# A nanobody against the acyl carrier protein of Sporichthya

How does a binder hold a surface that is part acid and part oil? Carboxylates need polar partners to replace the water they lose, while hydrocarbon needs a close nonpolar fit. This site on the Sporichthya acyl carrier protein presents both.

Target sequence: MTTDARISADAEVLDVVRRLITEVVGEEYLLDLEIGRETSFEDDLEMESIEFVKFGSRLTAHYGGGVDFAAFLADKDLDEIIEMRVGTVVDYVIAATS

Starting nanobody: QVQLQESGGGLVQAGGSLRLSCAASERTDSIKAMGWFRQAPGREREFLAQITWKLGRTYYAESVKDRTTISRDNAKNTVYLEMNNLNADDTGIYFCAAAESIGLVGPITFDYWGQGTQVTVSS

Predicted complex (target, then binder):
């Protein structure tokens, strides 16, 4: 993968993740929040466990084979999950779909 | 330590409405959500509603969601509960609570509790 292709893939994946987050959280709550790589699922998005599961399910459905969000989380300790940022998910998707 | 103080309880006629408020003595960066519970005599404490502090996201117990509204005023460190169409089963002590986490993994837990305010519904 070239550097330009990686930059494009990063932007495309981030856009998909933004859309899926918006579907789960609700657009009305995110009007003044710019979702970027540093956005925290707990601290910034105030996502609860059932919403995080729904996001992961939608992410897995969107990308298909290779992407399994539940398996991705299974390798992480509790603090890594609580502190997780959007960028970590973007990086995982890029790696899993390359 | 966060101190929570409820107000607005008292005697209400059946079919009427209650409006409760809960002021936090101070707001800490660690408080992520606030909620309301109630306890009728001889019954377990019952969740009613919660609201997240930053985004104002709400969640309601299914049994009351059609007649209940939770809201907050961040400038006043205050959360409000409005419940309409009251009946005798709504009689009880109403508690304000605050949580230090949203519960991204596992269920939300409420770390701070107010003293409670009595609401009595009469016919």
């Amino acid at each position: 993968m070239t550097t330009d292709a990686r930059i494009s893939a990063d932007a495309e994946v981030l856009d998909v993740v933004r859309r899926l987050i918006t579907e789960v959280v609700g657009e009305e709550y995110l009007l003044d929040l710019e979702i970027g790589r540093e956005t925290s699922f707990e601290d910034d998005l105030e996502m609860e466990s059932i919403e995080f599961v729904k996001f992961g399910s939608r992410l897995t459905a969107h990308y298909g084979g290779g992407v399994d969000f539940a398996a991705f989380l299974a390798d992480k300790d509790l603090d890594e999950i609580i502190e997780m940022r959007v960028g970590t998910v973007v990086d995982y998707v890029i790696a899993a779909t390359s | 330590q966060v101190q929570l103080q409820e107000s607005g309880g008292g005697l209400v006629q059946a079919g009427g409405s209650l409006r409760l408020s809960c002021a936090a003595s101070e707001r800490t960066d660690s408080i992520k959500a606030m909620g309301w519970f109630r306890q009728a005599p001889g019954r377990e404490r019952e969740f009613l509603a919660q609201i997240t502090w930053k985004l104002g996201r709400t969640y309601y117990a299914e049994s009351v969601k059609d007649r209940t509204t939770i809201s907050r005023d961040n400038a006043k460190n205050t959360v409000y509960l409005e419940m309409n169409n009251l009946n005798a089963d709504d009689t009880g002590i109403y508690f304000c609570a605050a949580a230090e986490s949203i519960g991204l993994v596992g269920p939300i837990t409420f770390d701070y509790w107010g003293q409670g305010t009595q609401v009595t519904v009469s016919s």

Numbering runs sequentially along each chain, without an antibody scheme. Nothing here has been made or tested, so structures and outcomes alike are predictions.

The target's acidic stretch runs from helical E42, D43 and D44 through loop residues E46 and E48 to E51. Beside it, F41, M47, F52, L78, I81 and I82 form a hydrophobic patch. Each trial mutates the template, meaning the best nanobody so far, and is compared with it.

## The CDR loops along the acidic stretch

Problem 1: What does L55E do in CDR2?

Solution: It is expected to hurt greatly. The binder's L55 packs against target L45 and E46, and its backbone hydrogen-bonds to E46. With glutamate, no reliable complex emerges. Losing leucine's nonpolar fit is a likely cause, perhaps compounded by the acidic surroundings.

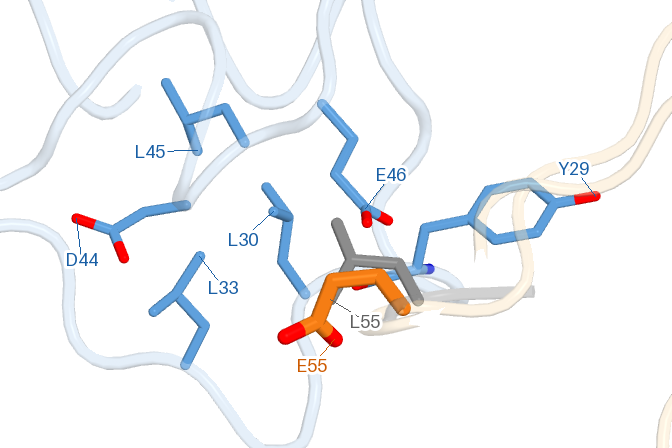
L55E near target L45 and E46, with the old side chain gray, the new one orange and target residues blue. In every panel, a dashed line is a polar contact in that particular model; the description keeps to bonds found in a majority of the models.

Problem 2: What about L55Q with I102Y in CDR3?

Solution: The pair scores far below the template, and its placement is uncertain. Glutamine replaces leucine without adding charge, while tyrosine enlarges a residue lying against target E42, E46 and E48. Either could be responsible.

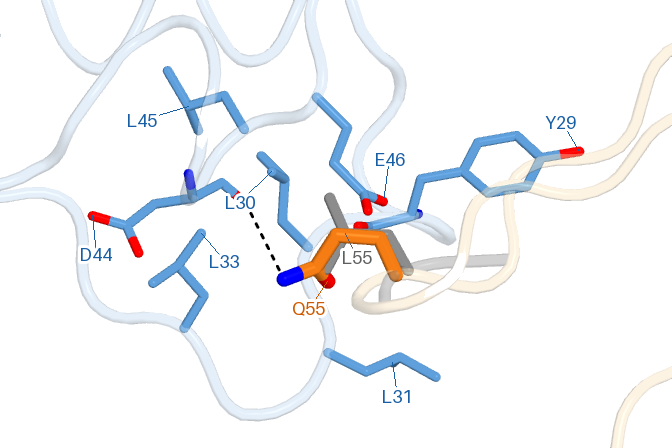
L55Q near target Y29, L45 and E46.

Problem 3: How do G103A and L104Y fare in CDR3?

Solution: Predicted affinity is lower. L104 nestles among target F41, E42, M47, F52, I81 and I82, whereas tyrosine keeps only I82. Position 103 also loses its backbone hydrogen bond to target S49. The ring may fit poorly, but the mutations are not separated.

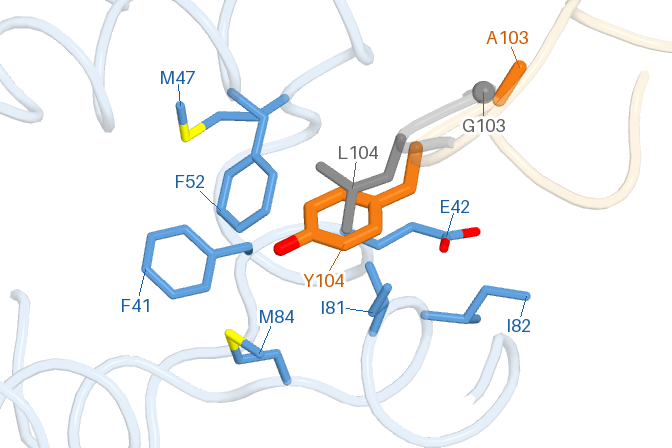
L104Y, made with G103A, amid target F41, M47, F52 and I82.

Problem 4: What follows from K32R in CDR1?

Solution: It is predicted to be harmless, with no clear gain. Either positive side chain forms a salt bridge with target D43. A new hydrogen bond from binder Y59 to target E48 brings no evident advantage.

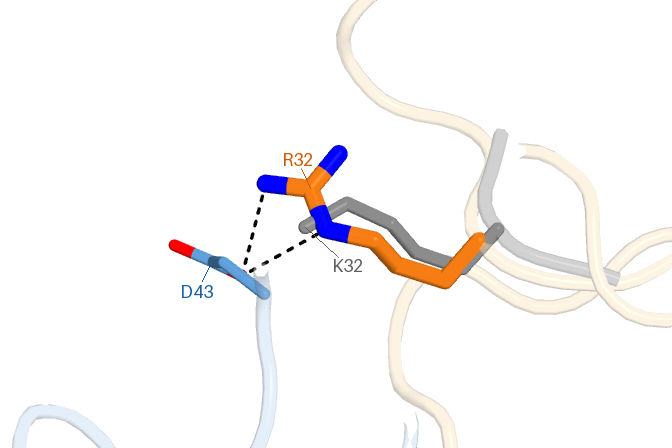
K32R beside target D43.

Problem 5: And K54R in CDR2 with G103S?

Solution: Together they are expected to reduce affinity. Arginine preserves lysine's salt bridge to target D44 and hydrogen bonds to D43 and E46, and serine keeps the backbone bond to S49. The contacts leave this loss unexplained.

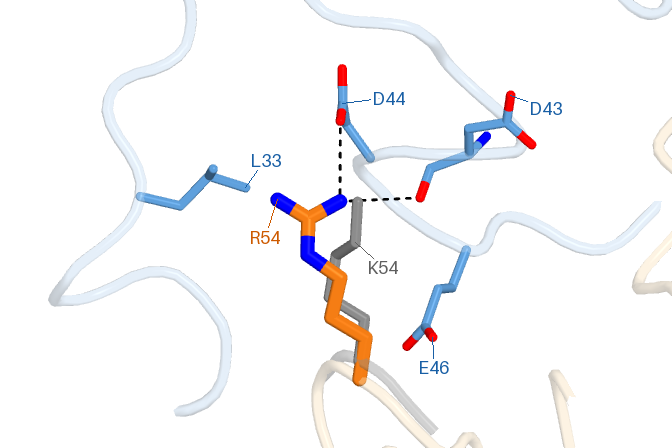
K54R near target D43, D44 and E46.

Problem 6: What happens with T52I and G56V, both in CDR2?

Solution: They are predicted to be very harmful, leaving no dependable binding mode. T52 hydrogen-bonds to target E46, which isoleucine's side chain cannot do. G56 only grazes Y29 and E46, though branched valine might strain the loop.

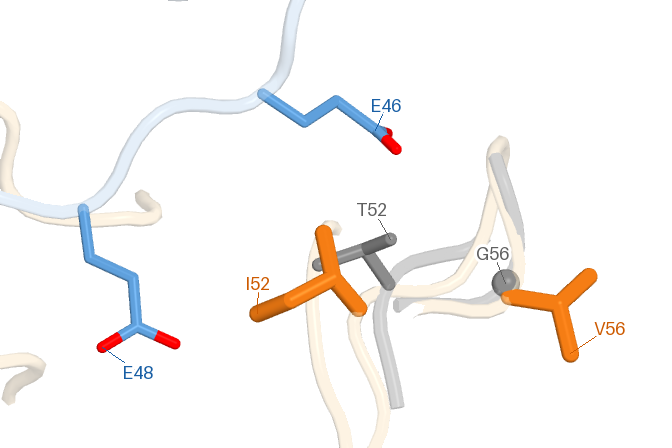
T52I, made with G56V, near target E46 and E48.

## The hydrophobic patch and the edge near Y29

Problem 7: What does L104I do in CDR3?

Solution: It scores level with the template. Isoleucine gives up target I81 and the backbone bond to E42 but retains the other packing. The patch seems to accept either aliphatic shape.

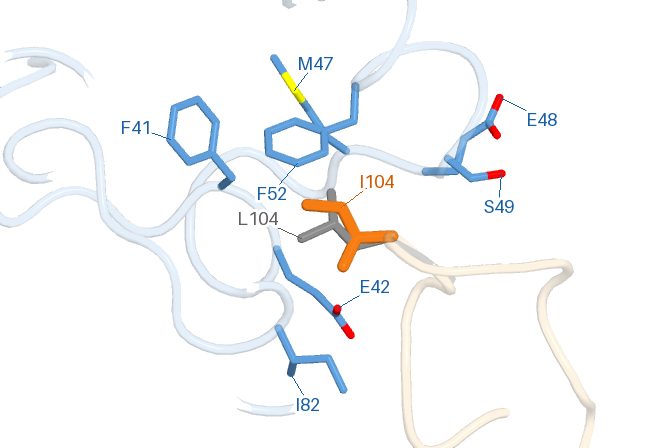
L104I among target F41, M47, F52 and I82.

Problem 8: How does R57K fare in CDR2?

Solution: It is expected to enhance affinity. Like arginine, lysine lies against target V25 and Y29, pairs with E51 and hydrogen-bonds to the E46 backbone. It also reaches the L45 backbone, perhaps because its compact tip fits better between the carbonyls. R57K joins the template.

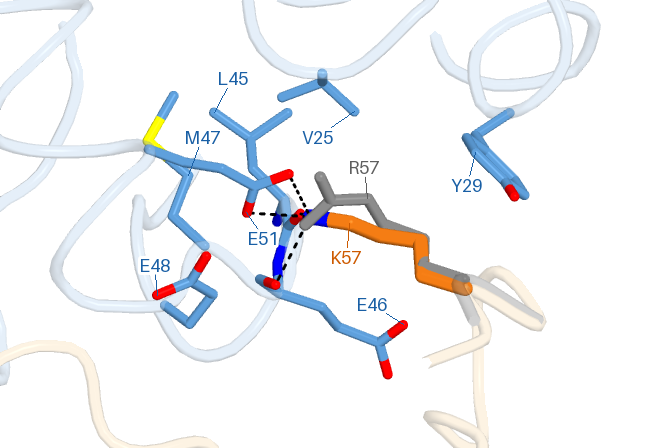
R57K near target V25, Y29, L45, E46 and E51.

Problem 9: What about G56N next door?

Solution: Predicted affinity is essentially unchanged. Asparagine, like glycine, hardly meets target Y29 and E46, so its amide finds little to do.

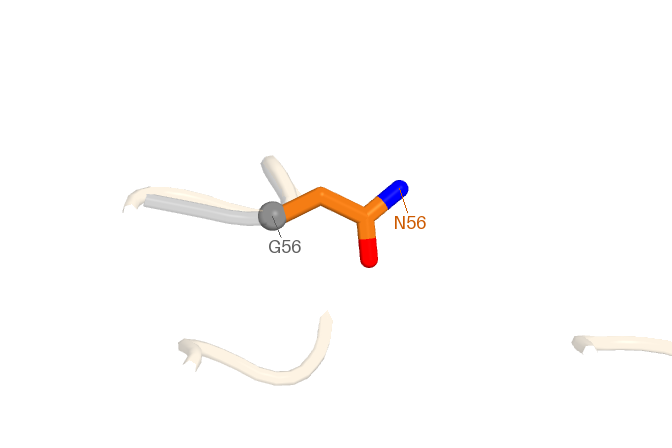
G56N, with no target residue near enough to draw.

Problem 10: What comes of K54E with L104Y?

Solution: The combination is expected to hurt. Reversing the charge at 54 removes the salt bridge to target D44 and the hydrogen bond to D43. Tyrosine packs against F52, L78 and I81 but leaves F41, E42, M47 and I82. Binder G103 and V105 also lose their contacts, and new hydrogen bonds from Q50 to target E48 and G106 to target S49 do not compensate. Both mutations may contribute.

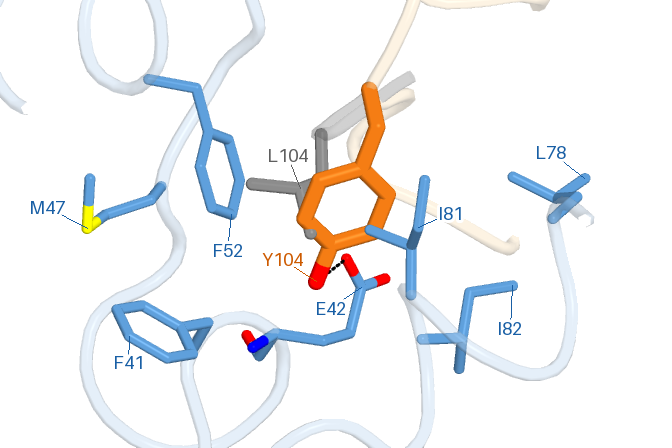
L104Y, made with K54E, near target F52, L78 and I81.

## Around E46 and the neighboring helices

Problem 11: How do T52Y and G56I compare with the template?

Solution: They score far below it. Tyrosine rests against target E46 and E48 without threonine's hydrogen bond, and binder I102 loses its backbone bond to E42. Isoleucine at 56 makes scant contact, so suspicion falls on 52, though neither mutation is isolated.

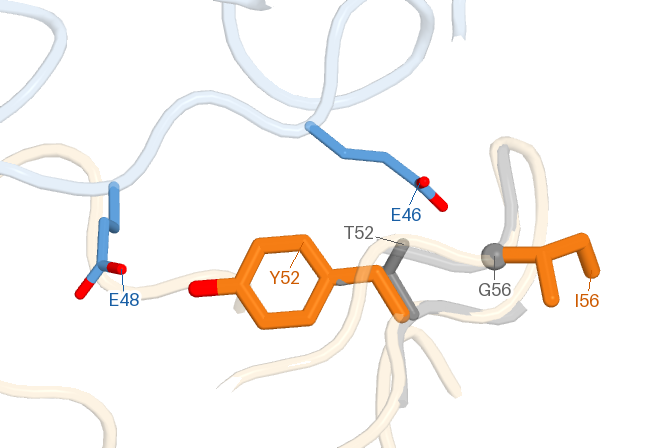
T52Y, made with G56I, beside target E46 and E48.

Problem 12: What do L55A in CDR2 and V105A in CDR3 do together?

Solution: Predicted affinity is much lower, and no convincing complex forms. Both shorten nonpolar side chains: L55 covers target L45 and E46, and V105 touches L78 and I81. This trial alone cannot apportion the loss.

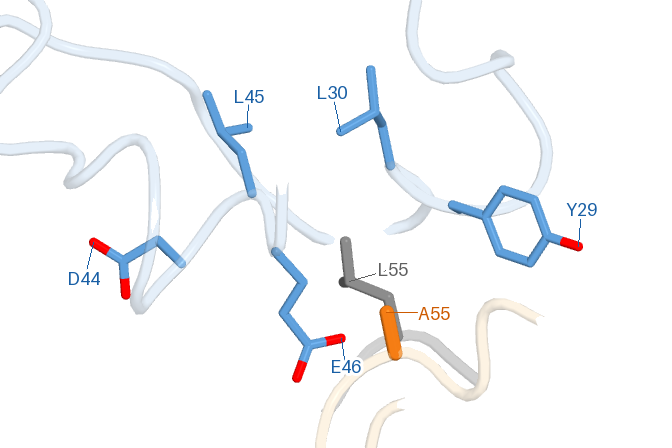
L55A, made with V105A, near target L45 and E46.

Problem 13: And L104I with V105I?

Solution: The pair is predicted to be neutral. Position 104 again lets go of target I81, while the larger residue at 105 adds I82 to L78 and I81. The patch stays covered much as before.

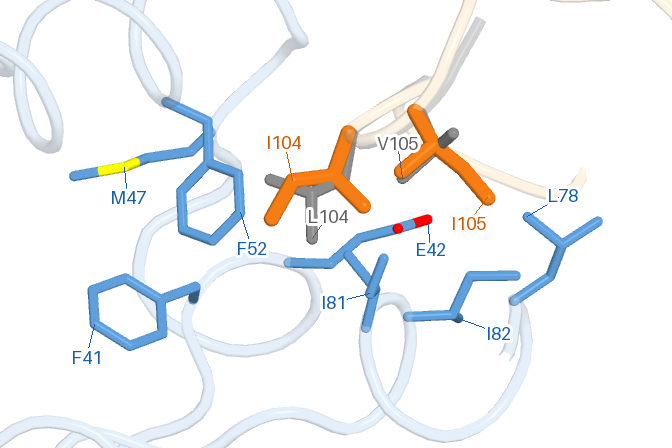
L104I and V105I near target F41, F52, L78, I81 and I82.

Problem 14: What is the effect of G56Y?

Solution: It scores about the same as the template. Even this large ring only brushes target Y29 and E46, suggesting that the side chain points away from the interface.

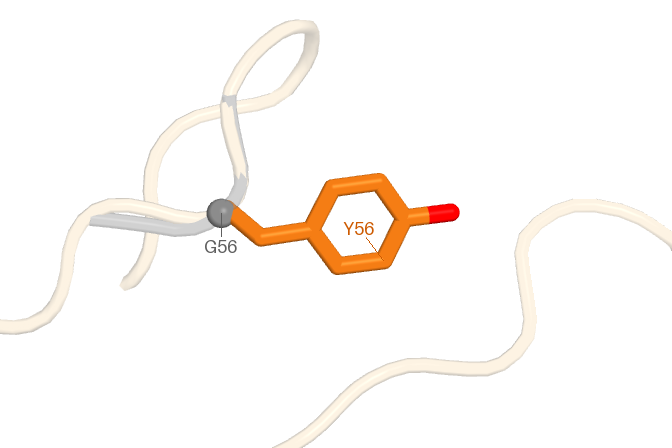
G56Y, with no target residue within drawing range.

Problem 15: What about T52D?

Solution: It is expected to reduce affinity sharply. Aspartate loses the hydrogen bond to target E46 and puts negative charge beside E46 and E48. Binder K57 loses its V25 packing and its bonds to the L45 and E46 backbone, gaining one to V25 instead, while Q50 bonds to target E48. Every replacement at 52 appears to forfeit threonine's well-placed hydroxyl, and this one probably adds repulsion.

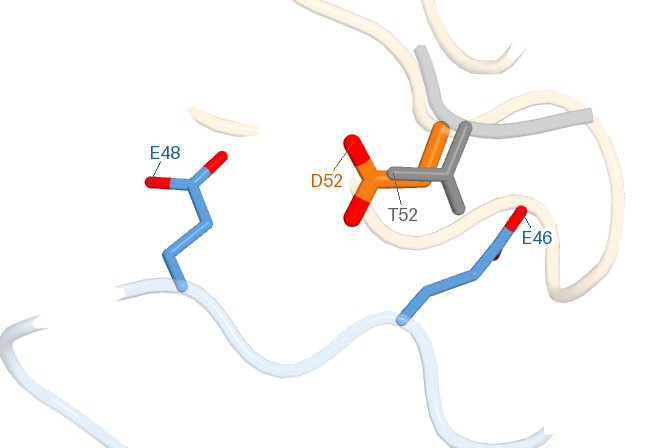
T52D beside target E46 and E48.

Problem 16: How does V105A fare alone?

Solution: It is predicted to be harmless. Alanine keeps target L78 and trades I81 for I82. This tolerance points to L55A as the main liability in trial 12.

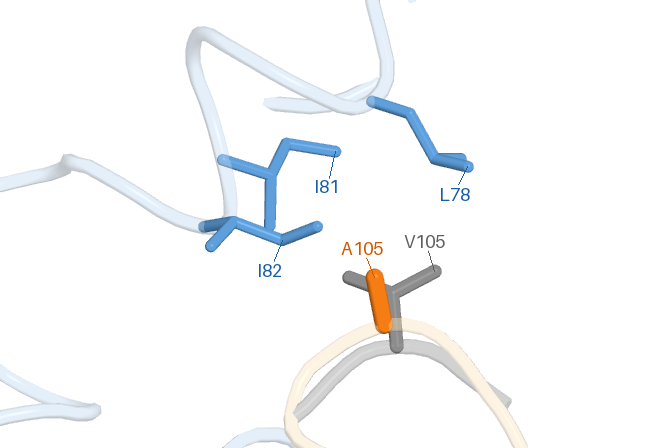
V105A near target L78, I81 and I82.

Problem 17: What does L55Y do?

Solution: It is expected to hurt severely, and the model cannot place the binder with confidence. Acidic, polar, small and aromatic replacements have all accompanied large losses, so leucine's particular fit against target L45 and E46 probably matters.

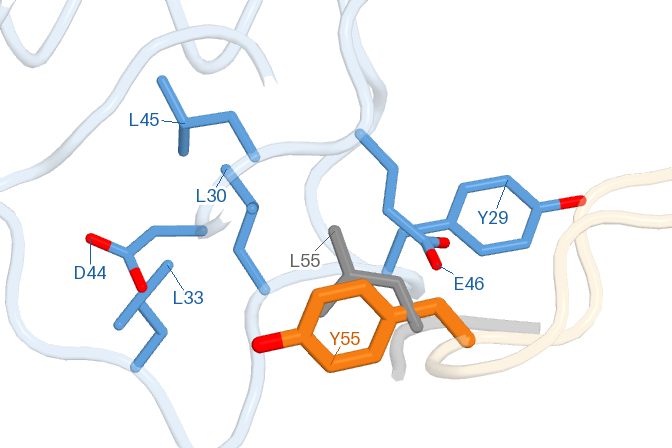
L55Y near target Y29, L45 and E46.

Problem 18: What follows from V105I with P107G in CDR3?

Solution: Predicted affinity is higher. Isoleucine adds target F52 to L78 and I81. Proline has no lasting target contact, whereas glycine, with its flexible backbone and free NH, hydrogen-bonds to S49. The salt bridge from binder K32 to target D43 disappears. V105I brought no gain alongside L104I, which hints at a role for glycine without proving it. Both mutations join the template.

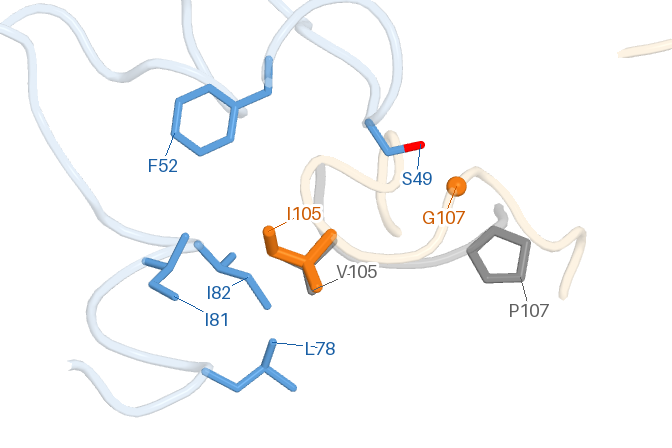
V105I and P107G near target S49, F52, L78 and I81.

## The whole interface

The best design carries R57K, V105I and P107G. It scores far above the starting nanobody, and its interface is modelled with confidence.

Final nanobody: QVQLQESGGGLVQAGGSLRLSCAASERTDSIKAMGWFRQAPGREREFLAQITWKLGKTYYAESVKDRTTISRDNAKNTVYLEMNNLNADDTGIYFCAAAESIGLIGGITFDYWGQGTQVTVSS

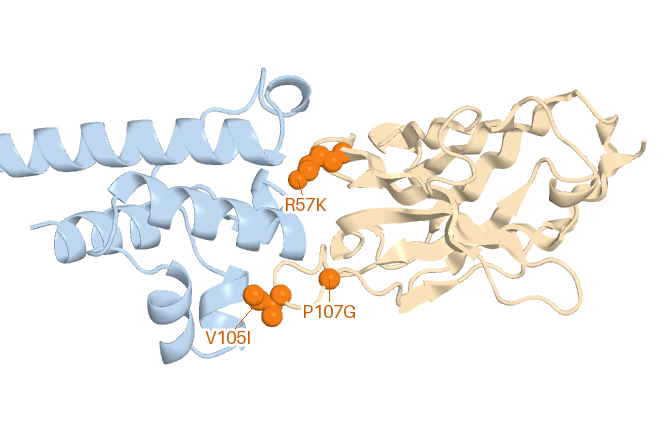
The final complex, with the target pale blue, the binder pale orange and side chains that differ from the start as orange spheres.

What does this target want? Around its E46, the predictions favor a small hydroxyl-bearing residue at binder position 52 and leucine at 55, with the backbone of 53 to 55 supplying hydrogen bonds. They favor lysine at 57, reaching target E51 and the L45 and E46 backbone. Lysine at 54, facing D44, is worth keeping, although its replacements come only in pairs.

In CDR3, they favor leucine or isoleucine at 104 for the hydrophobic patch, with I102 lying along the acidic stretch. Glycines at 103 and 107 offer backbone bonds to target S49, and isoleucine at 105 accompanies G107 in the best design. There is latitude elsewhere: 105 tolerates alanine, 56 accepts asparagine or tyrosine, and 32 accepts arginine.

The predictions argue against replacing L55 or putting an acid at 52. On the weaker evidence of paired mutations, they also discourage bulk at 52, an acid at 54, a side chain at 103 and tyrosine at 104.